# Fitting a minibinder to a sigma-24 protein

How do you cover greasy side chains when they lie among charged ones? That was the problem posed by this site on the Sigma-24 (FecI-like) protein from Plesiocystis pacifica, where aromatic rings and leucines shared a helical surface with glutamates and arginines.

The target sequence: MGATRRAPRLGEAFEAIYTEHFPFVWRTLLHLGVPRGVAEDAAQEVFIVVHRRLGSWDPEVSLRSWLYGICRRVASGQRRSHHRHRRKLAALPRPEDAPPPDQRVASRRDLARLHRALERLDPDTREAFLMAELEGMSFREISEATGTNPNTIYSRVRKARAAARACLASADEESTT

The starting minibinder, 70 residues long: MPSLAEYLGDNPNRTPEEEDELIFEYLKEYREEKNGGIEPLAAEYMRRMRRVYLRLMGLLPPREDEEEER

A model of the two together, with the target as the first chain:
Amino acid sequence: MGATRRAPRLGEAFEAIYTEHFPFVWRTLLHLGVPRGVAEDAAQEVFIVVHRRLGSWDPEVSLRSWLYGICRRVASGQRRSHHRHRRKLAALPRPEDAPPPDQRVASRRDLARLHRALERLDPDTREAFLMAELEGMSFREISEATGTNPNTIYSRVRKARAAARACLASADEESTT
Amino acid sequence: MPSLAEYLGDNPNRTPEEEDELIFEYLKEYREEKNGGIEPLAAEYMRRMRRVYLRLMGLLPPREDEEEER
């Protein structure tokens, strides 16, 4: 199993990575504060860097961890450009306003409460939480991506989860207002 | 739609900056054709946030990686 993987990584590997990971990169840039109006172009800038540097990617580092580092650099450059307005959690799209019939699916109000809970977190804690919970990254991947000790990542994610749960529980009690 | 290699072709006189511009335009067109623009990205984001919410509320199981240590 696992035949030759390195040989066909020129254009074919790049296109596969782009197709699979463009949504991850786009979401990551939003969480790093890139304005929604330019996040698509910023994601394309990330993939220009990927194309240039893919041959030097160390496969012992997870691809998502490596991509995240590039996203951080591009996001930093975007904050210094004419799109440098800093946003807390980026203004999010309003895709489907009519959710599925499952009545236990989160309402738009509940998702707004989740966003507010996340905005209360300091940026590093929010970042770790979203990488773990939204993107499904392991704590080791997050540690690689951020250069942060895995125990610190674990602590951040646990604290973020507890704070978000507490905020959501309070919102349920206050929804009568 | 051509592959990136076909789109770029072999042009030994092209500067790196010219190549970056070609790649940028290719990826813009690729995304429009293959991914349907920005609206599917927003929908996927909202779907993932709904799963985060449900997991926090105990309506979905915790992620396995979180239970083990990482």
């Amino acid at each position: 199993m696992g035949a030759t993987r390195r040989a066909p990584r020129l254009g074919e590997a790049f296109e596969a990575i782009y197709t699979e990971h463009f949504p991850f990169v786009w979401r990551t840039l939003l969480h790093l504060g890139v304005p929604r109006g330019v996040a698509e172009d910023a994601a394309q800038e990330v993939f220009i860097v990927v194309h240039r540097r893919l041959g030097s990617w160390d496969p012992e580092v997870s691809l998502r961890s490596w991509l995240y580092g590039i996203c951080r650099r591009v996001a930093s450059g975007q904050r210094r450009s004419h799109h440098r307005h800093r946003r807390k959690l980026a203004a999010l799209p309003r895709p489907e306003d009519a959710p599925p019939p499952d009545q236990r699916v989160a309402s738009r109000r509940d998702l707004a409460r989740l966003h507010r809970a996340l905005e209360r977190l300091d940026p590093d804690t929010r970042e770790a939480f979203l990488m773990a919970e939204l993107e499904g990254m392991s704590f080791r991947e997050i540690s690689e991506a951020t250069g942060t000790n895995p125990n610190t990542i674990y602590s951040r994610v646990r604290k973020a989860r507890a704070a978000a749960r507490a905020c959501l529980a309070s919102a349920d009690e206050e929804s009568t207002t | 739609m051509p592959s990136l290699a076909e789109y770029l072709g072999d042009n030994p006189n092209r500067t790196p900056e010219e190549e970056d511009e070609l790649i940028f335009e290719y990826l813009k067109e690729y995304r429009e054709e293959k991914n349907g623009g920005i609206e599917p990205l927003a929908a996927e984001y909202m779907r993932r946030m709904r799963r985060v919410y449900l997991r926090l509320m105990g309506l979905l199981p915790p992620r396995e990686d979180e239970e083990e240590e990482r």

All structures here were modeled, so every effect on binding is a prediction, not a measurement. Binder helix 2 lay along target F14, Y18 and I48, while helix 3 ran from target W26 toward F129 and L168. Each variant was compared with the reference, the best design up to that point. Changes always name binder residues.

## E19->D + L56->T + E69->D

Binder L56 nestled among target F129, R161, A164, R165 and L168, while E19 grazed target H51 and E69 grazed F139 and Y154. Predicted binding was about the same, so the starting design remained the reference. Neither aspartate made steady contact. Threonine kept target A164 and R165, including a backbone hydrogen bond, suggesting that leucine's full reach was dispensable.

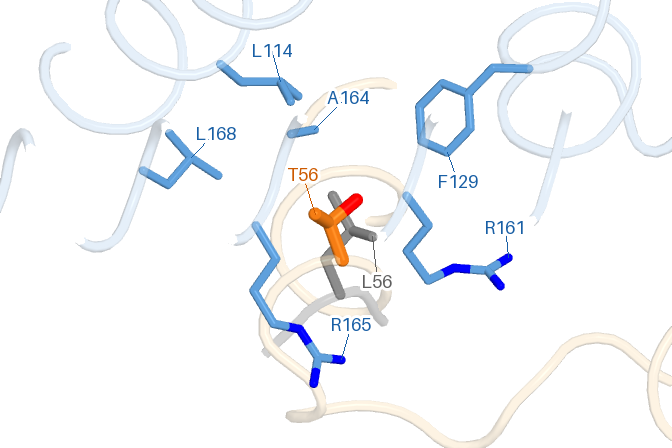
L56->T near target F129, A164, R165 and L168, with the old side chain gray, the new one orange and target residues blue. Dashes in these pictures mark polar contacts in a single prediction; some don't hold up in repeat predictions, and the text doesn't count them.

## V52->N + R63->L + E66->Y

Binder V52 sat against target L114, F129, E133 and L134. R63 hydrogen-bonded to the target backbone at A132 and G136, and E66 paired with target R161. This variant was a far poorer predicted binder and was dropped. It could not be placed reliably. Burying a polar amide among hydrophobic residues may have been costly, but two polar interactions were removed as well.

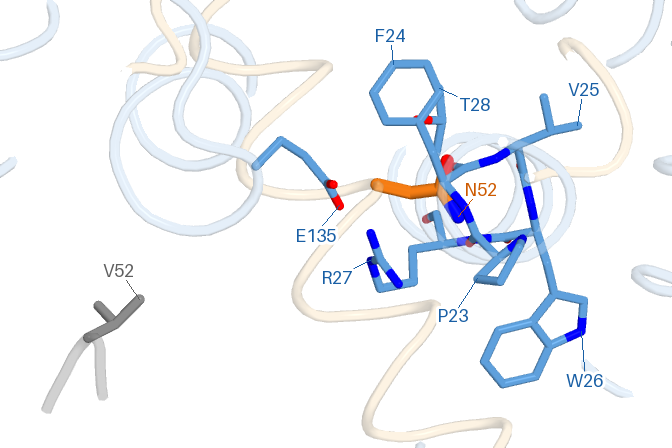
V52->N, overlaid on the earlier pose, with target P23, W26, R27 and E135 drawn.

## L27->K + L56->N

Binder L27 rested on target F14 and Y18, and L56 lay by target F129 and L168. Predicted affinity fell sharply, and the reference stood. With no trustworthy pose, the cause remained uncertain: a charge beside aromatic rings and an amide in a leucine's niche could each have been expensive to strip of water.

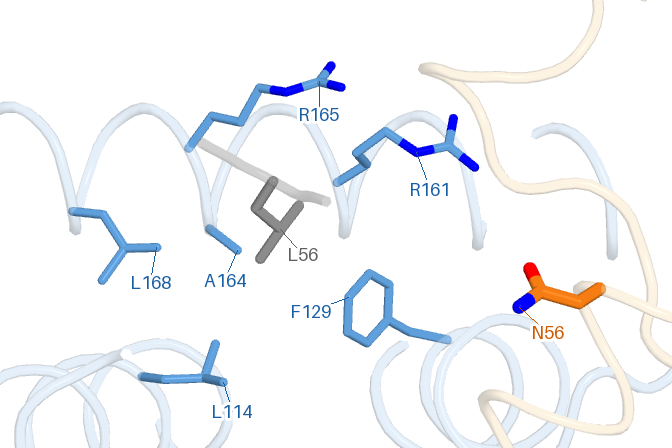
L56->N, overlaid on the earlier pose, near target F129, A164, R165 and L168.

## F24->Y + E66->F

Binder F24 touched target D41, Q44 and I48. E66 formed its salt bridge with target R161, but sat near the like charge of E133. Predicted affinity held level, and neither change was kept. Tyrosine hydrogen-bonded to target D41, while phenylalanine met target A132, E133, F139, V157 and R161. New packing and relieved repulsion perhaps offset the lost bridge.

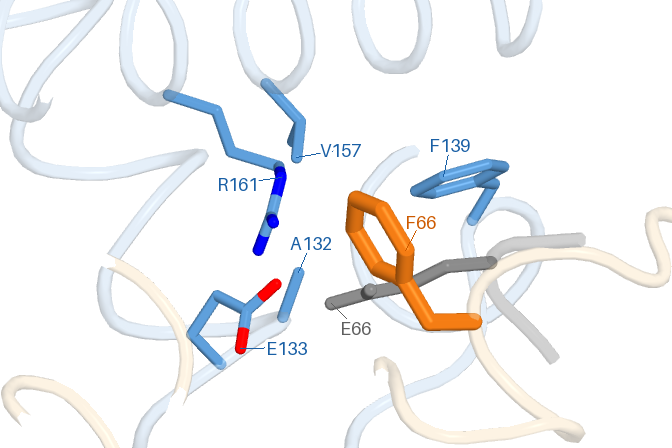
E66->F among target A132, E133, F139, V157 and R161.

## L27->I + Y45->L + R70->P

Binder L27 covered target F14 and Y18, Y45 touched target R27, H31, L92 and L134, and R70 had no lasting partner. By the model, this variant was about as likely to bind, leaving the reference in place. Isoleucine shifted to target F22 and Q44, leucine met W26, R27 and L134, and proline reached P150, N151 and Y154. The gains and losses apparently balanced.

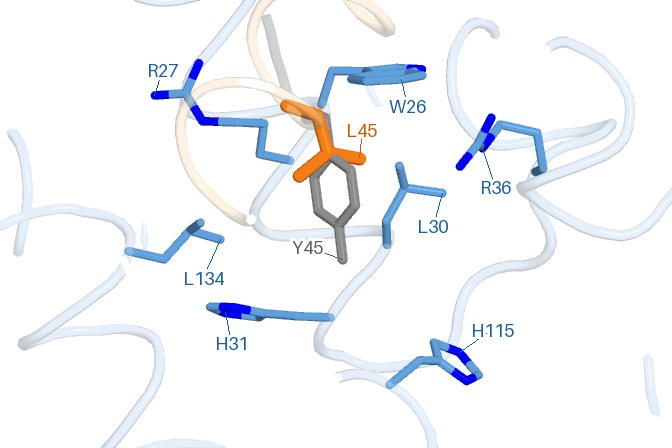
Y45->L beside target W26, R27, H31 and L134.

## L41->V + E69->M

Binder L41 lay against target F22, P23 and W26, while E69 only brushed target F139 and Y154. Predicted binding was stronger, and this variant became the reference. Valine kept the same three partners, and methionine settled against target A132 and F139. A flexible, nonpolar chain plausibly suited that surface better than a carboxylate, although the two changes were not tested separately.

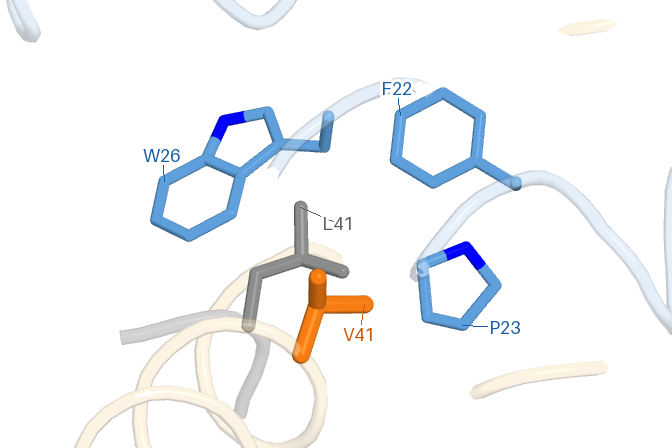
L41->V against target F22, P23 and W26.

## Y53->Q + R63->S

Binder Y53 hydrogen-bonded to target D110 and touched L114 and L168. In this reference, R63 only skimmed target A132, E133 and G136. Predicted affinity was essentially unchanged, and the variant was set aside. Glutamine retained contact with target D110 alone, while serine hydrogen-bonded to E133 and R161. Either these effects cancelled or neither position mattered much.

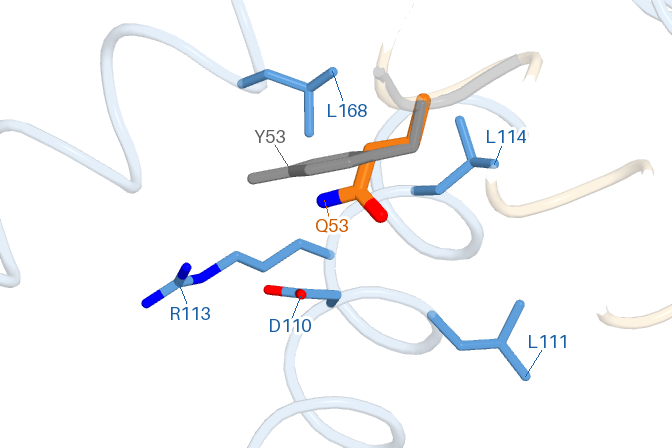
Y53->Q near target D110, L114 and L168.

## E39->P + M69->E

Binder E39, in helix 3, had no steady partner, and M69 lay on target A132 and F139. The variant was much less likely to bind, by the model, and was discarded. Neither new residue held on to the target. Losing the methionine's packing may have hurt, but proline, which cannot donate a backbone hydrogen bond, may also have disturbed the helix.

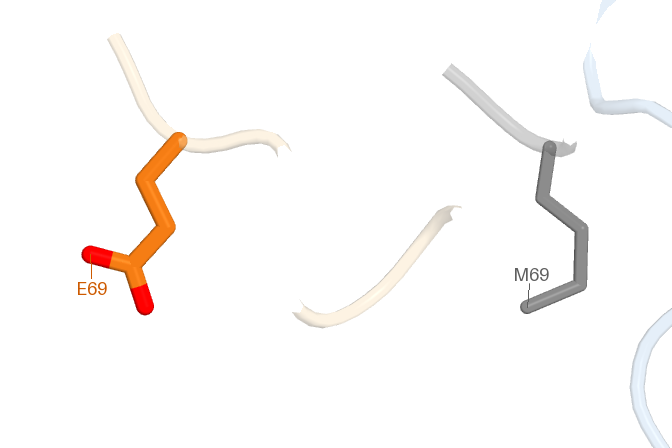
M69->E, with the old binder overlaid on the new pose and no target residue near enough to draw.

## Y30->F + N35->D + R50->F

Binder Y30 touched target E15 and Y18, and N35 touched target T19. R50 hydrogen-bonded to target S107 and formed a salt bridge with D110. Predicted affinity decreased, so the reference stayed. F30 kept only target Y18, D35 scarcely reached T19, and F50 merely grazed L111. Trading polar partnerships for so little packing was a likely cause.

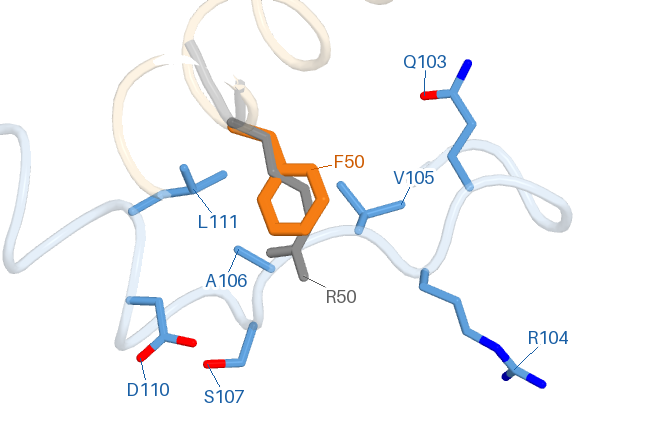
R50->F near target S107, D110 and L111.

## L4->Q + Y45->W

Binder L4 leaned on target F14 and H51, and Y45 on target W26, R27, L30 and H31. The result was a poorer predicted binder, which was not kept. Glutamine held the backbone hydrogen bond to target E15 but left both rings. Tryptophan lost target L30, reached P93 and hydrogen-bonded to H31. Uncovering target F14 offered one explanation, though the larger ring could have contributed.

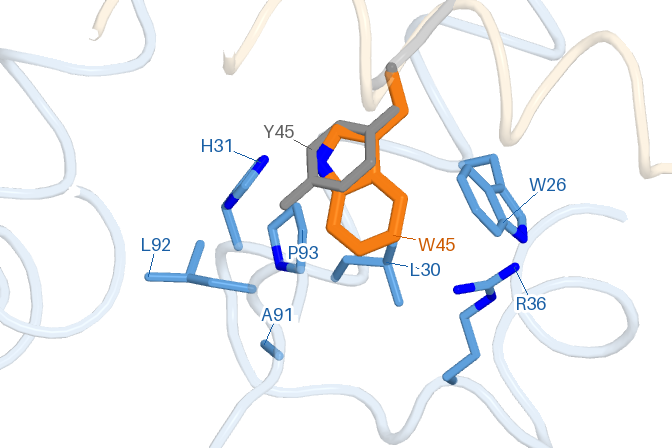
Y45->W near target W26, L30, H31 and P93.

## V52->N + L56->F

Binder V52 and L56 shared target F129, with V52 also touching L114, E133 and L134, and L56 touching R161, A164, R165 and L168. Predicted binding was weaker, and the reference held. Asparagine retained only target L134, and phenylalanine lost F129 and L168. Neither now covered target F129, which suggested that the amide was too polar, the ring a poor fit, or both.

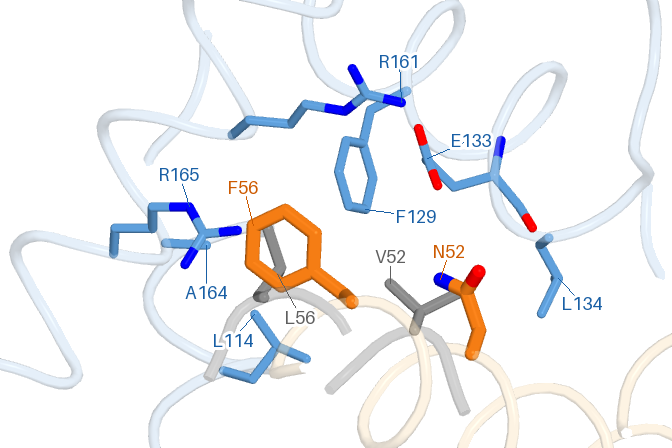
V52->N + L56->F around target L114, F129, L134 and R165.

## L27->Q + A42->Q + V52->M

Binder L27 lay on target F14 and Y18, A42 made glancing contact with target W26 and R36, and V52 occupied the patch around target F129 and L134. Predicted affinity increased, making this the new reference.

Q27 kept both aromatic partners and hydrogen-bonded to the backbone of target Q44. Unlike the lysine tried there, it offered polarity without charge. Q42 rested against target W26, and M52 exchanged target L114 for L130 while keeping F129, E133 and L134. Each looked helpful, but none could be credited alone.

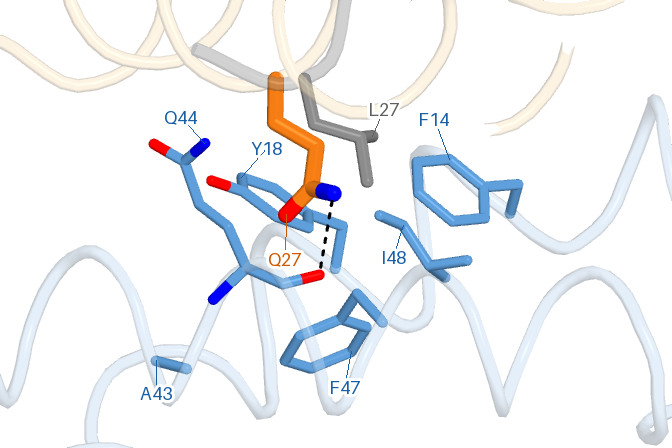
L27->Q among target F14, Y18 and Q44.

## R31->L + M46->E

Binder R31 hydrogen-bonded to target Y18 and Q44, touched F22 and formed a salt bridge with E40. M46 touched target L111. This was an equally good predicted binder, near enough, and the reference remained. Leucine still met target F22 and E40, while glutamate paired with target R36. One salt bridge may have replaced another, or arginine's packing mattered more than its charge.

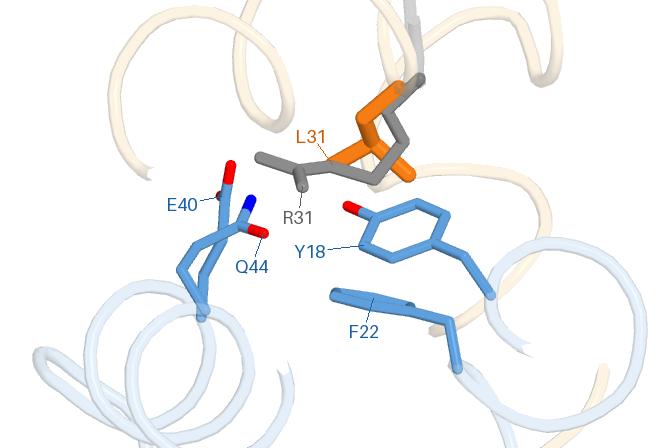
R31->L beside target Y18, F22, E40 and Q44.

## I38->L + Y53->A + D65->T

Binder I38 touched target F22, W26 and E40, Y53 bonded to target D110 beside L114 and L168, and D65 brushed target A132 and G136. Predicted binding hardly moved, and the changes were dropped. Leucine lost target F22, alanine kept only faint contacts, and threonine had no steady ones. Binder M57 now reached target D110, perhaps compensating for the missing ring.

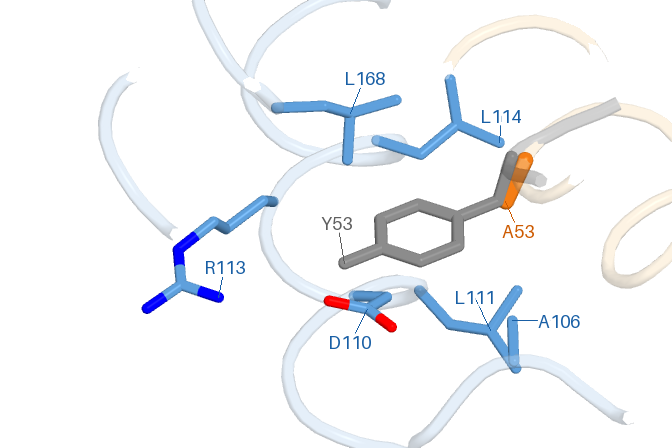
Y53->A near target D110, L114 and L168.

## M46->E + Y53->A + R63->S

Binder M46 touched target L111, Y53 engaged target D110, L114 and L168, and R63 hydrogen-bonded to the backbone of target E133. Predicted affinity was neither clearly higher nor lower, so the reference was retained. Glutamate again paired with target R36, while alanine and serine made only slight contact. The tyrosine seemed less important than its contacts implied.

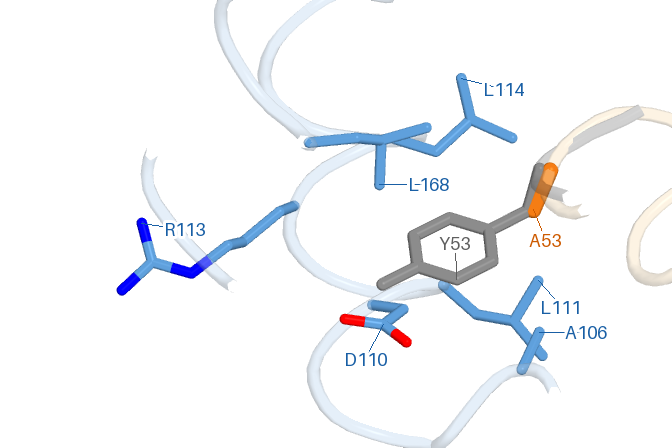
Y53->A in this variant, with target A106, D110, L111 and L168.

## What this target wants from a binder

The best design carried L27->Q + L41->V + A42->Q + V52->M + E69->M. It was a far better predicted binder than the start, with a confidently modeled interface.

Its sequence: MPSLAEYLGDNPNRTPEEEDELIFEYQKEYREEKNGGIEPVQAEYMRRMRRMYLRLMGLLPPREDEEEMR

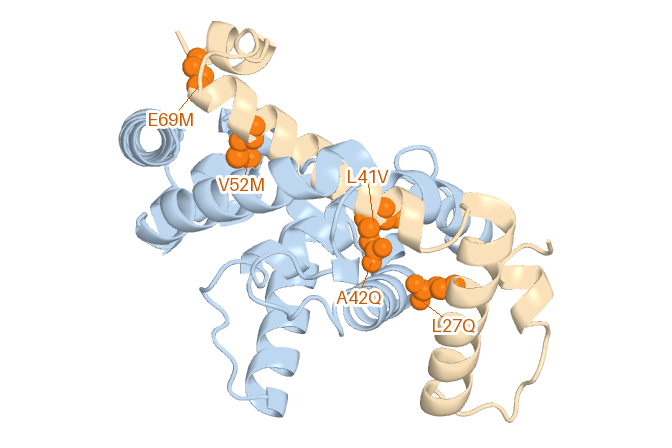
The final complex, with the target pale blue, the binder pale orange and side chains that differ from the start as orange spheres.

Because changes always came in groups, advice on single positions is inference. The predictions favored nonpolar coverage of target F129 and L134, with methionine at binder 52 and leucine at 56, although threonine at 56 was tolerated. They also favored methionine at binder 69 against target F139, leucine at 4 against F14, and valine at 41 and glutamine at 42 around W26.

Polar groups seemed to suit places where they found partners: binder Q27 with the backbone of target Q44, and R50 near target S107 and D110. Binder D20, R48 and R55 formed salt bridges with target R52, E135 and E133, but were never varied. Binder positions 31, 46, 53 and 63 accepted quite different side chains.

The predictions argued against variants with asparagine at binder 52 or 56, phenylalanine at 50 or 56, lysine at 27, glutamine at 4, tryptophan at 45 or proline at 39. Overall, they favored keeping the hydrophobic patches covered with well-fitting side chains, and giving any polar group placed there a hydrogen-bond partner.